Nanobody edits against a Neisseria 4'-phosphopantetheinyl transferase superfamily protein

Target sequence: MTNTTFLPLWLAGSDSAAHYQPQALDEGDRQRLNKHPALAQRADWQVSRFLKQQAAAPVLSLSHSRGAALLAAGSGLGAVGVDIEYLKPRDFAALAQWCCSPQERQWLAQGGWQAEPYYRLWCLKEALIKAAGLAFPADLPQVGLRWRADGSVYLYAAEQEWQGVSARCGDWVLAAVWQSATPFTPQWHCAGEFPQPDGLVFFPATAEGFNRFSDRHSG

Starting nanobody (VHH): QVQLQESGGGLVQAGGSLRLSCAVSGSTSNIIILDWYRQAPGKQRELVASLISFGITIYADSVKGRFTITRDNAKNTVYLQMNSLKPEDTAVYYCHAIKLDTGYGSEFYDYWGQGTQVTVSS

The two are predicted to dock like this:
């Protein structure tokens, strides 16, 4: 039997804001709220602090978008980054020109500039920047997807390969990235009515696995 | 807050030219994309031209070679030079901006002008 290392990933949406308990904030968050009291009224603050309280473990990475939050928490897991983004129509060709490599732009163009592939790539880039301690937004073009000659795809940041997963949760997409000698298995904790992760793509990915996923999400 | 104000629309004969202007004001730092869109009656709004913050431009196929997007940084104004106009170019033209806010969480914000009418007669 091979040993399995789990990566705990916590997800919640705005329906979880009602469970926010300001009296249970840790000292760092109380100080942040004292400096910025308006945060207490934001759904993303309420949901993300609810998740911190549920996980009850050291925070590795936290992200929020449009009332949803994603948290990686645990000890001894090394560098981990996460990101979650709400899908919205935008000028993706211009955005990709701004933040993507030529190969990434070619991939997005072949898919017809769809929101989900763009936001999955954006989440991977943001997660990599956070995990590798890089500069946002300056390093966005330098991190993300790279293709090998056989068409397989890997994650690159800070002169290293990274492992990761991308998924869709209803109207959100997400990514988690890490480095480990053995693969991490995501352990999903979805609170309340927040949708379960779907359409998972793990990195590194074979050409067939990556291309098949991209074709499956075209409408 | 970003405010966008279009001007320069009007009636022009086919083959003619117009220059649209979009004055950009307010909190303009971290505007990463400035666009022109258009919407003809009964049709969906469509992208016409994009200007990325470091100077690269992108055009819809239907306007390539006829339209040029430029920016005057001193006046904080974006232009759409429209040449060789066709009746199919008749639409309301909208200025649009994407701003990246790096405050609490990273978010893209979209700002729209009110639009200016362009009418190209046969």
């Amino acid at each position: 039997m091979t040993n399995t290392t789990f990566l705990p990933l916590w997800l919640a949406g705005s329906d979880s804001a009602a469970h926010y308990q300001p009296q249970a904030l840790d000292e760092g968050d109380r100080q942040r709220l004292n400096k910025h009291p308006a945060l207490a009224q934001r759904a993303d603050w309420q949901v993300s602090r609810f998740l911190k309280q549920q996980a009850a473990a050291p925070v590795l990475s936290l992200s929020h978008s449009r009332g949803a939050a994603l948290l990686a928490a645990g000890s001894g897991l090394g560098a981990v980054g996460v990101d979650i983004e709400y899908l919205k129509p935008r000028d993706f060709a211009a955005l990709a020109q701004w933040c993507c490599s030529p190969q990434e732009r070619q991939w997005l163009a072949q898919g017809g500039w769809q929101a989900e592939p763009y936001y999955r790539l954006w989440c991977l880039k943001e997660a990599l920047i956070k995990a590798a301690g890089l500069a946002f937004p300056a390093d966005l073009p330098q991190v993300g997807l790279r293709w090998r000659a056989d068409g397989s795809v890997y994650l690159y940041a800070a002169e290293q390969e990274w492992q990761g997963v991308s998924a869709r949760c209803g109207d959100w997409v997400l990514a988690a990235v890490w480095q480990s000698a053995t693969p991490f298995t995501p352990q999903w904790h979805c609170a309340g009515e927040f949708p379960q992760p779907d359409g998972l793509v793990f990195f590194p990915a074979t050409a067939e696995g990556f291309n098949r996923f991209s074709d499956r999400h075209s409408g | 807050q970003v405010q966008l104000q279009e001007s320069g629309g009007g009636l022009v004969q086919a083959g003619g030219s117009l220059r649209l202007s979009c004055a950009v004001s307010g909190s303009t730092s971290n505007i990463i994309i400035l666009d022109w869109y258009r919407q003809a009656p009964g049709k969906q709004r469509e992208l016409v031209a994009s200007l990325i913050s470091f100077g690269i431009t992108i055009y819809a196929d239907s306007v390539k070679g006829r339209f040029t997007i430029t920016r005057d940084n001193a006046k904080n104004t974006v232009y759409l030079q429209m040449n060789s106009l066709k009746p199919e170019d008749t639409a309301v033209y909208y200025c649009h901006a994407i701003k990246l806010d790096t405050g609490y969480g990273s978010e893209f914000y979209d700002y729209w002008g009110q639009g200016t009418q362009v009418t190209v007669s046969s």

None of these binders was made or assayed; all structures and outcomes were computed. Numbering runs sequentially along each chain rather than by an antibody scheme.

In the starting model, the binder's CDR1 and CDR2 loops lay against a helical patch of the target comprising Ala93, Ala94, Leu95, Gln97 and Trp98. CDR3 shared this patch and extended to target His64 and Phe136, while binder Asp110 formed salt bridges with target Lys88 and Arg90. This design was the first reference, meaning the best design so far, on which each candidate was built.

Candidate 1. The edits were I52K and G105R. Binder Ile52 had rested on target Ala94, Gln97 and Trp98, and binder Gly105 had grazed target His64. The pair was flagged as probably far looser than the reference and was dropped. No reliable pose emerged, so new contacts could not be read. A charge on a largely nonpolar patch or crowding where glycine had been could each have been responsible.

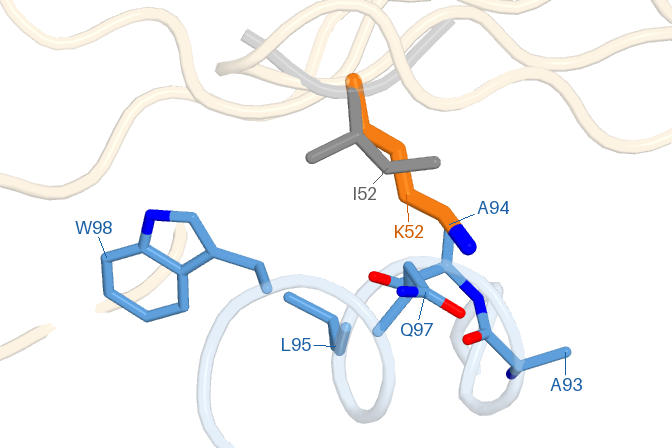
I52K laid onto the earlier pose, with the old side chain gray, the new one orange, and target Ala93, Ala94, Leu95, Gln97 and Trp98 blue. Dashes in these pictures mark polar contacts in a single prediction; only those that persist from model to model count as bonds in the text.

Candidate 2. The edits were I32L and F108Q. Binder Ile32 had touched target Trp98, while binder Phe108 had nestled among target Arg90, Leu95, Trp98 and Trp122, its backbone hydrogen-bonded to that arginine. The change seemed to do little to predicted binding, and the reference stayed. In a different pose, binder Leu32 met target Phe136 and Pro137, and binder Gln108 hydrogen-bonded to target Glu126 and, through its backbone, His64. These polar contacts may have offset the lost aromatic packing.

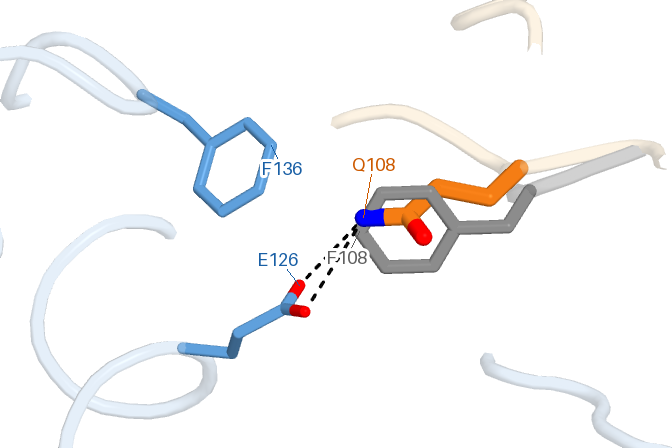
F108Q near target Glu126 and Phe136, with the old binder laid onto the new pose.

Candidate 3. The edits were D35Y and I98Y. Binder Asp35 had sat near the like charge of target Asp91, and binder Ile98 against target Leu95. For this binder, modelled association was strongly disfavored relative to the reference, and neither edit was kept. Its placement was uncertain. Two bulky rings may have cost more than removing the repulsion could repay.

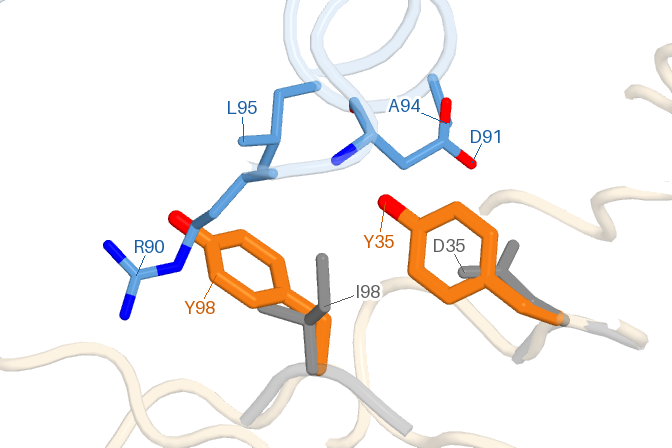
I98Y and D35Y laid onto the earlier pose, beside target Arg90, Asp91, Ala94 and Leu95.

Candidate 4. The edits were I33H and S50N. Binder Ile33 had covered target Ala94 and Leu95, and binder Ser50 had hydrogen-bonded to target Asp91. Versus the reference, this variant was predicted to be the weaker binder and was set aside. The pose shifted, leaving binder His33 only brushing target Trp98 and binder Asn50 only brushing target Leu95. Apparently neither replacement made up for the contacts given up.

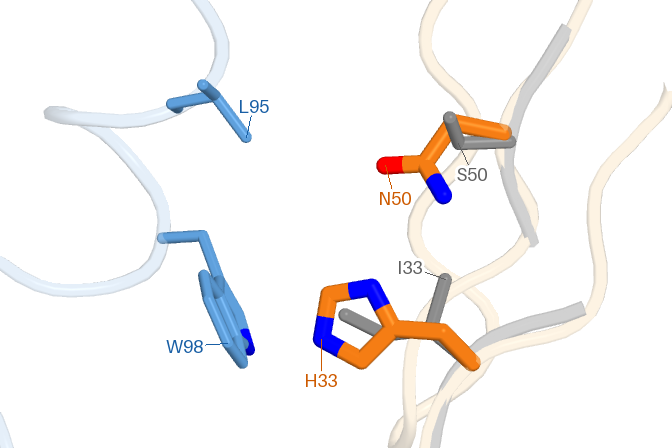
I33H and S50N near target Leu95 and Trp98, with the old binder laid onto the new pose.

Candidate 5. The edits were D35N and I56Y. Binder Asp35 had neighbored target Asp91, and binder Ile56 had leaned on target Gln97. Bearing these substitutions, the binder was predicted to bind much less strongly, so the reference stood. There was no trustworthy pose to explain this. Neutralizing a repulsion should help in principle, so either the tyrosine fitted poorly or the aspartate had a role its contacts did not reveal.

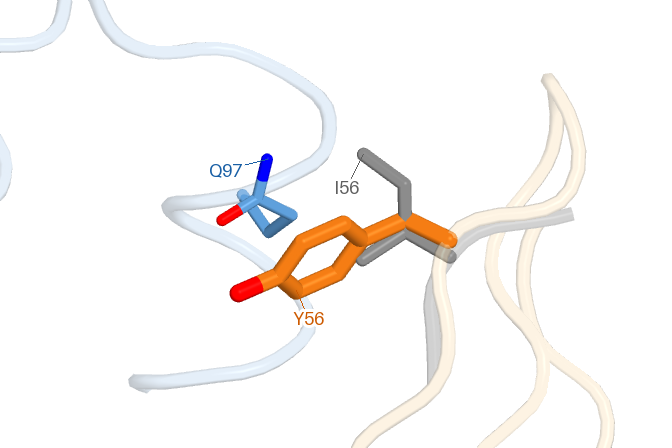
I56Y beside target Gln97.

Candidate 6. The edits were I32F and S50Y. Binder Ile32 had contacted target Trp98, and binder Ser50 had hydrogen-bonded to target Asp91. The pair was flagged as probably indistinguishable from the reference in computed binding and was not adopted. The binder settled differently, with its Phe32 against target Trp98, Phe136 and Pro137 and its Tyr50 against target Arg90 and Leu95. Broader aromatic packing may have balanced the lost hydrogen bond.

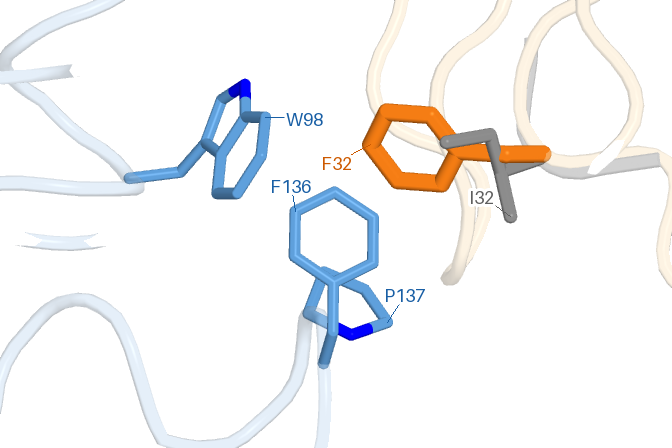
I32F near target Trp98, Phe136 and Pro137, with the old binder laid onto the new pose.

Candidate 7. The edits were I58Y and Y104H. Binder Ile58 had touched target Ala93. Binder Tyr104 had lain against target Leu39, Asp44 and His64, hydrogen-bonding to target Arg49 and His64. The change seemed to hurt predicted binding badly and was discarded. No dependable pose was found. Histidine may have been too short to replace tyrosine's contacts, or the new ring at binder position 58 too large for the helix surface.

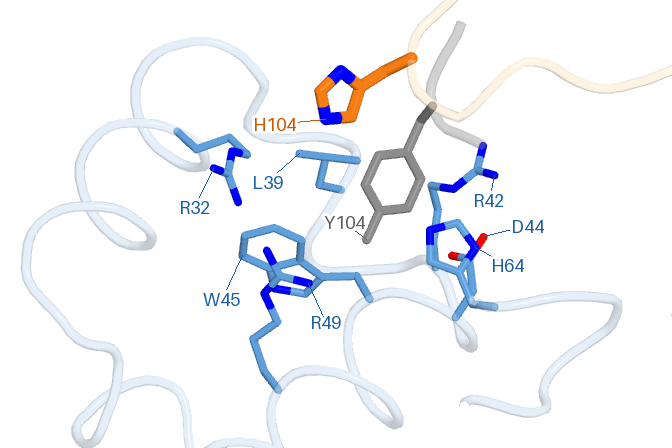
Y104H laid onto the earlier pose, among target residues including Leu39, Asp44, Arg49 and His64.

Candidate 8. The edits were I56S and G103T. Binder Ile56 had leaned on target Gln97, whereas binder Gly103 had no steady partner. For this binder, modelled association was favored over the reference, and it became the new reference. Binder Ser56 only skimmed target Gln97, and binder Thr103 made no lasting contact. Next door, binder Tyr104 gained packing against target Arg42 but lost its hydrogen bond to target Arg49. The contacts did not clearly explain the gain, though threonine may have stiffened CDR3.

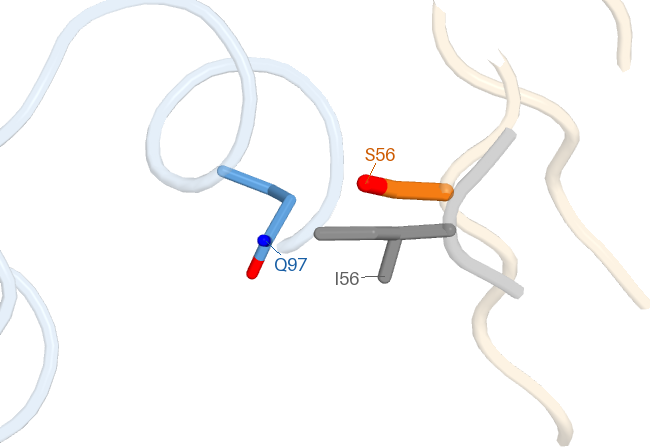
I56S beside target Gln97.

Candidate 9. The edits were I52T and F108L. Binder Ile52 had rested on target Ala94, Gln97 and Trp98, and binder Phe108 among target Arg90, Leu95, Trp98 and Trp122. Versus the reference, this variant was computed to be the weaker binder and was dropped. Binder Thr52 lost target Ala94, and binder Leu108 reached neither tryptophan. The contacts with target Asp91 also disappeared, although the binder gained others with target Trp98 and Pro141. The smaller side chains probably filled the nonpolar patch less well.

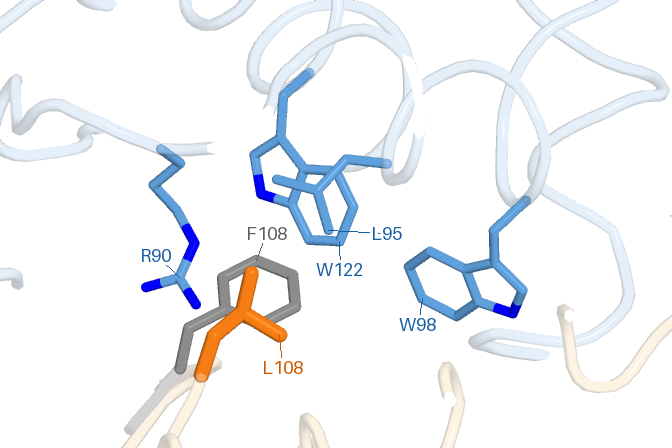
F108L with target Arg90, Leu95, Trp98 and Trp122.

Candidate 10. The edits were T28I and I52T. Binder Thr28 had no steady target contact, while binder Ile52 had covered target Ala94, Gln97 and Trp98. Bearing these substitutions, the binder was predicted to bind far less strongly, and the reference stayed. Binder Thr52 again lost target Ala94. As in candidate 9, binder Ser53 gained a hydrogen bond to target Trp98 while binder Ser50 lost its bond to target Asp91. The repetition cast suspicion on I52T without isolating it or explaining the larger drop.

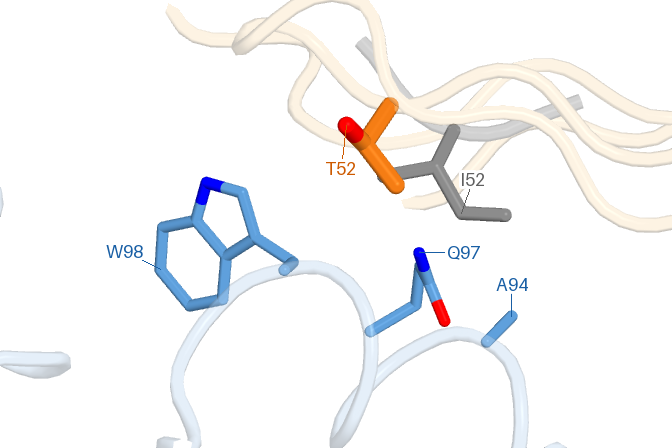
I52T with target Ala94, Gln97 and Trp98.

Candidate 11. The edits were F54G and I58L, both in CDR2. Binder Phe54 had made no lasting contact, and binder Ile58 had touched target Ala93. The pair was flagged as probably tighter in the model and was carried forward. Binder Leu58 reached both target Ala93 and Ala94, while binder Gly54 had no steady partner. Leucine's branching may have suited these small side chains better, or glycine may have eased the loop's turn.

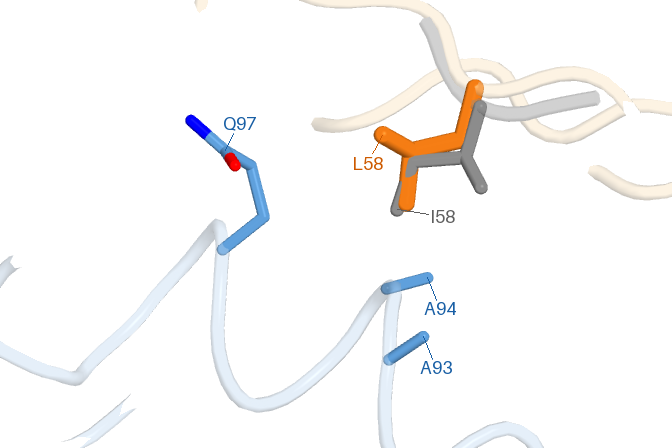
I58L with target Ala93, Ala94 and Gln97.

Candidate 12. The edits were I98Y and S106A. Binder Ile98 had pressed against target Leu95, and binder Ser106 had touched target Phe136 and hydrogen-bonded to target Glu126. The change seemed to hurt predicted binding severely and was not kept. In an altered pose, binder Tyr98 hydrogen-bonded to target Glu85 and Glu126, and binder Ala106 met target Lys130 through packing and a backbone hydrogen bond. Together with candidate 3, this suggested that tyrosine fitted poorly beside target Leu95, though I98Y was never tried alone.

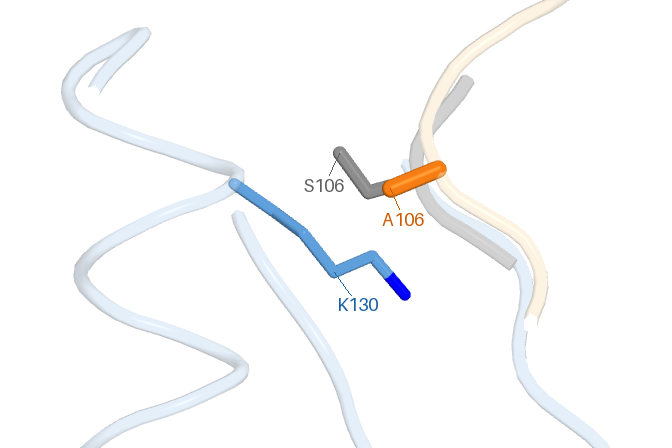
S106A near target Lys130, with the old binder laid onto the new pose.

Candidate 13. The edits were S106H and E107Q. Binder Ser106 had engaged target Glu126 and Phe136. Binder Glu107 had formed a salt bridge with target Arg42 but sat near the like charge of target Asp44. For this binder, modelled association was favored over the reference, and both edits were kept. Binder His106 preserved serine's contacts and added packing against target Glu126. Binder Gln107 lightly touched target Asp44, His64 and Ser65. Fuller packing, relief of repulsion, or both may have outweighed the lost salt bridge.

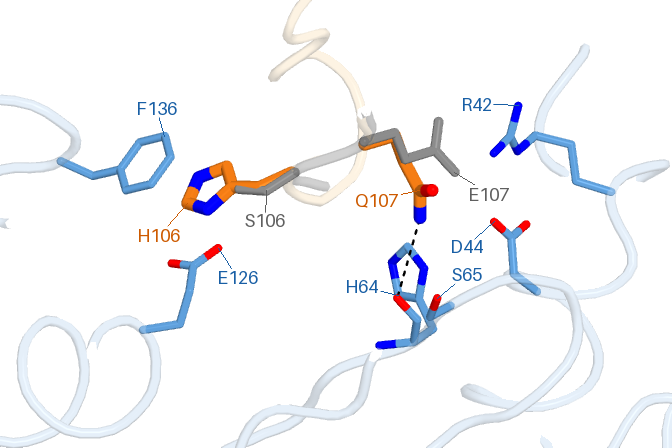
S106H and E107Q with target Arg42, Asp44, His64, Ser65, Glu126 and Phe136.

Candidate 14. The edits were D35Y and Y104W. Binder Asp35 had remained near target Asp91. By now, binder Tyr104 lay among target Arg32, Leu39, Asp44, Trp45 and His64, hydrogen-bonded to target Ser48 and Arg49. Versus the reference, this variant was predicted to be the weaker binder and was dropped. Binder Tyr35 rested on target Asp91 and Ala94. Binder Trp104 kept similar packing but traded tyrosine's hydrogen bonds for one to target Asp44. Binder Ile98 also lost target Leu95, and binder Phe108 its backbone bond to target Arg90, suggesting that the added bulk had nudged CDR3.

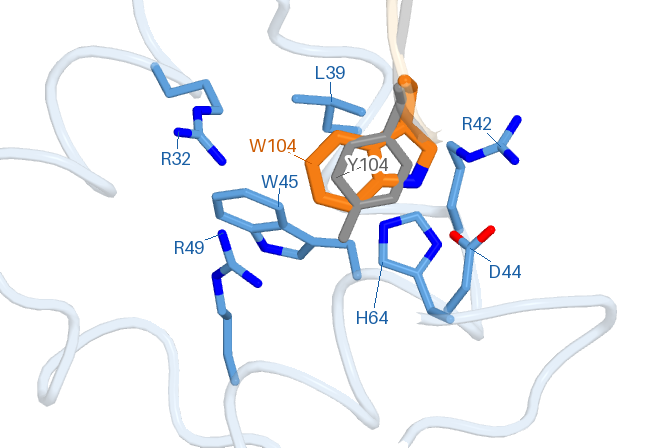
Y104W among target residues including Leu39, Arg42, Asp44, Trp45, Arg49 and His64.

The best design was candidate 13, carrying F54G, I56S, I58L, G103T, S106H and E107Q. It was predicted to bind far better than the start, with a confidently modelled interface.

Final sequence: QVQLQESGGGLVQAGGSLRLSCAVSGSTSNIIILDWYRQAPGKQRELVASLISGGSTLYADSVKGRFTITRDNAKNTVYLQMNSLKPEDTAVYYCHAIKLDTTYGHQFYDYWGQGTQVTVSS

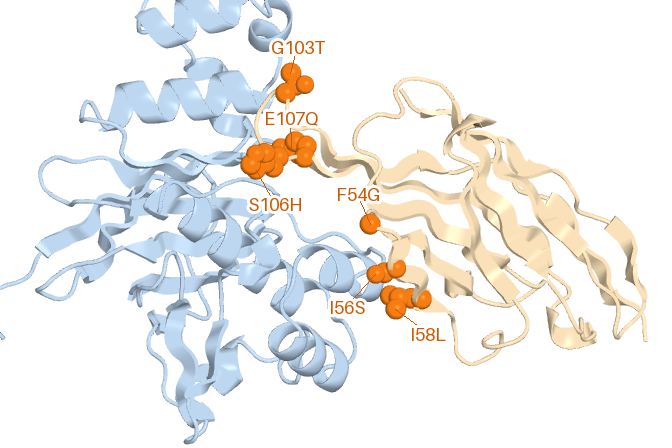
The whole final complex, with the target pale blue, the binder pale orange and side chains that differ from the start as orange spheres.

The predictions favored nonpolar cover for the target helix from Ala93 to Trp98, supplied by binder Ile32, Ile33, Ile52, Leu58, Ile98, Leu100 and the aromatic Phe108. Around it, they favored polar anchors: binder Ser50 for target Asp91, binder Asp110 for target Lys88 and Arg90, binder Tyr104 for target Ser48 and Arg49, and binder His106 for target Glu126. The favored binder also had small residues at positions 54 and 56, threonine at 103 and a neutral amide at 107.

Because edits came in pairs, advice on single positions remained an inference. The predictions argued against polar or charged residues at binder positions 33 and 52, tyrosine at 56, 58 or 98, and histidine or tryptophan at 104. Every candidate replacing binder Asp35 also fared worse, despite its like-charged neighbor. Candidates that changed the pose at best broke even, while the predicted gains all came from refining the existing fit.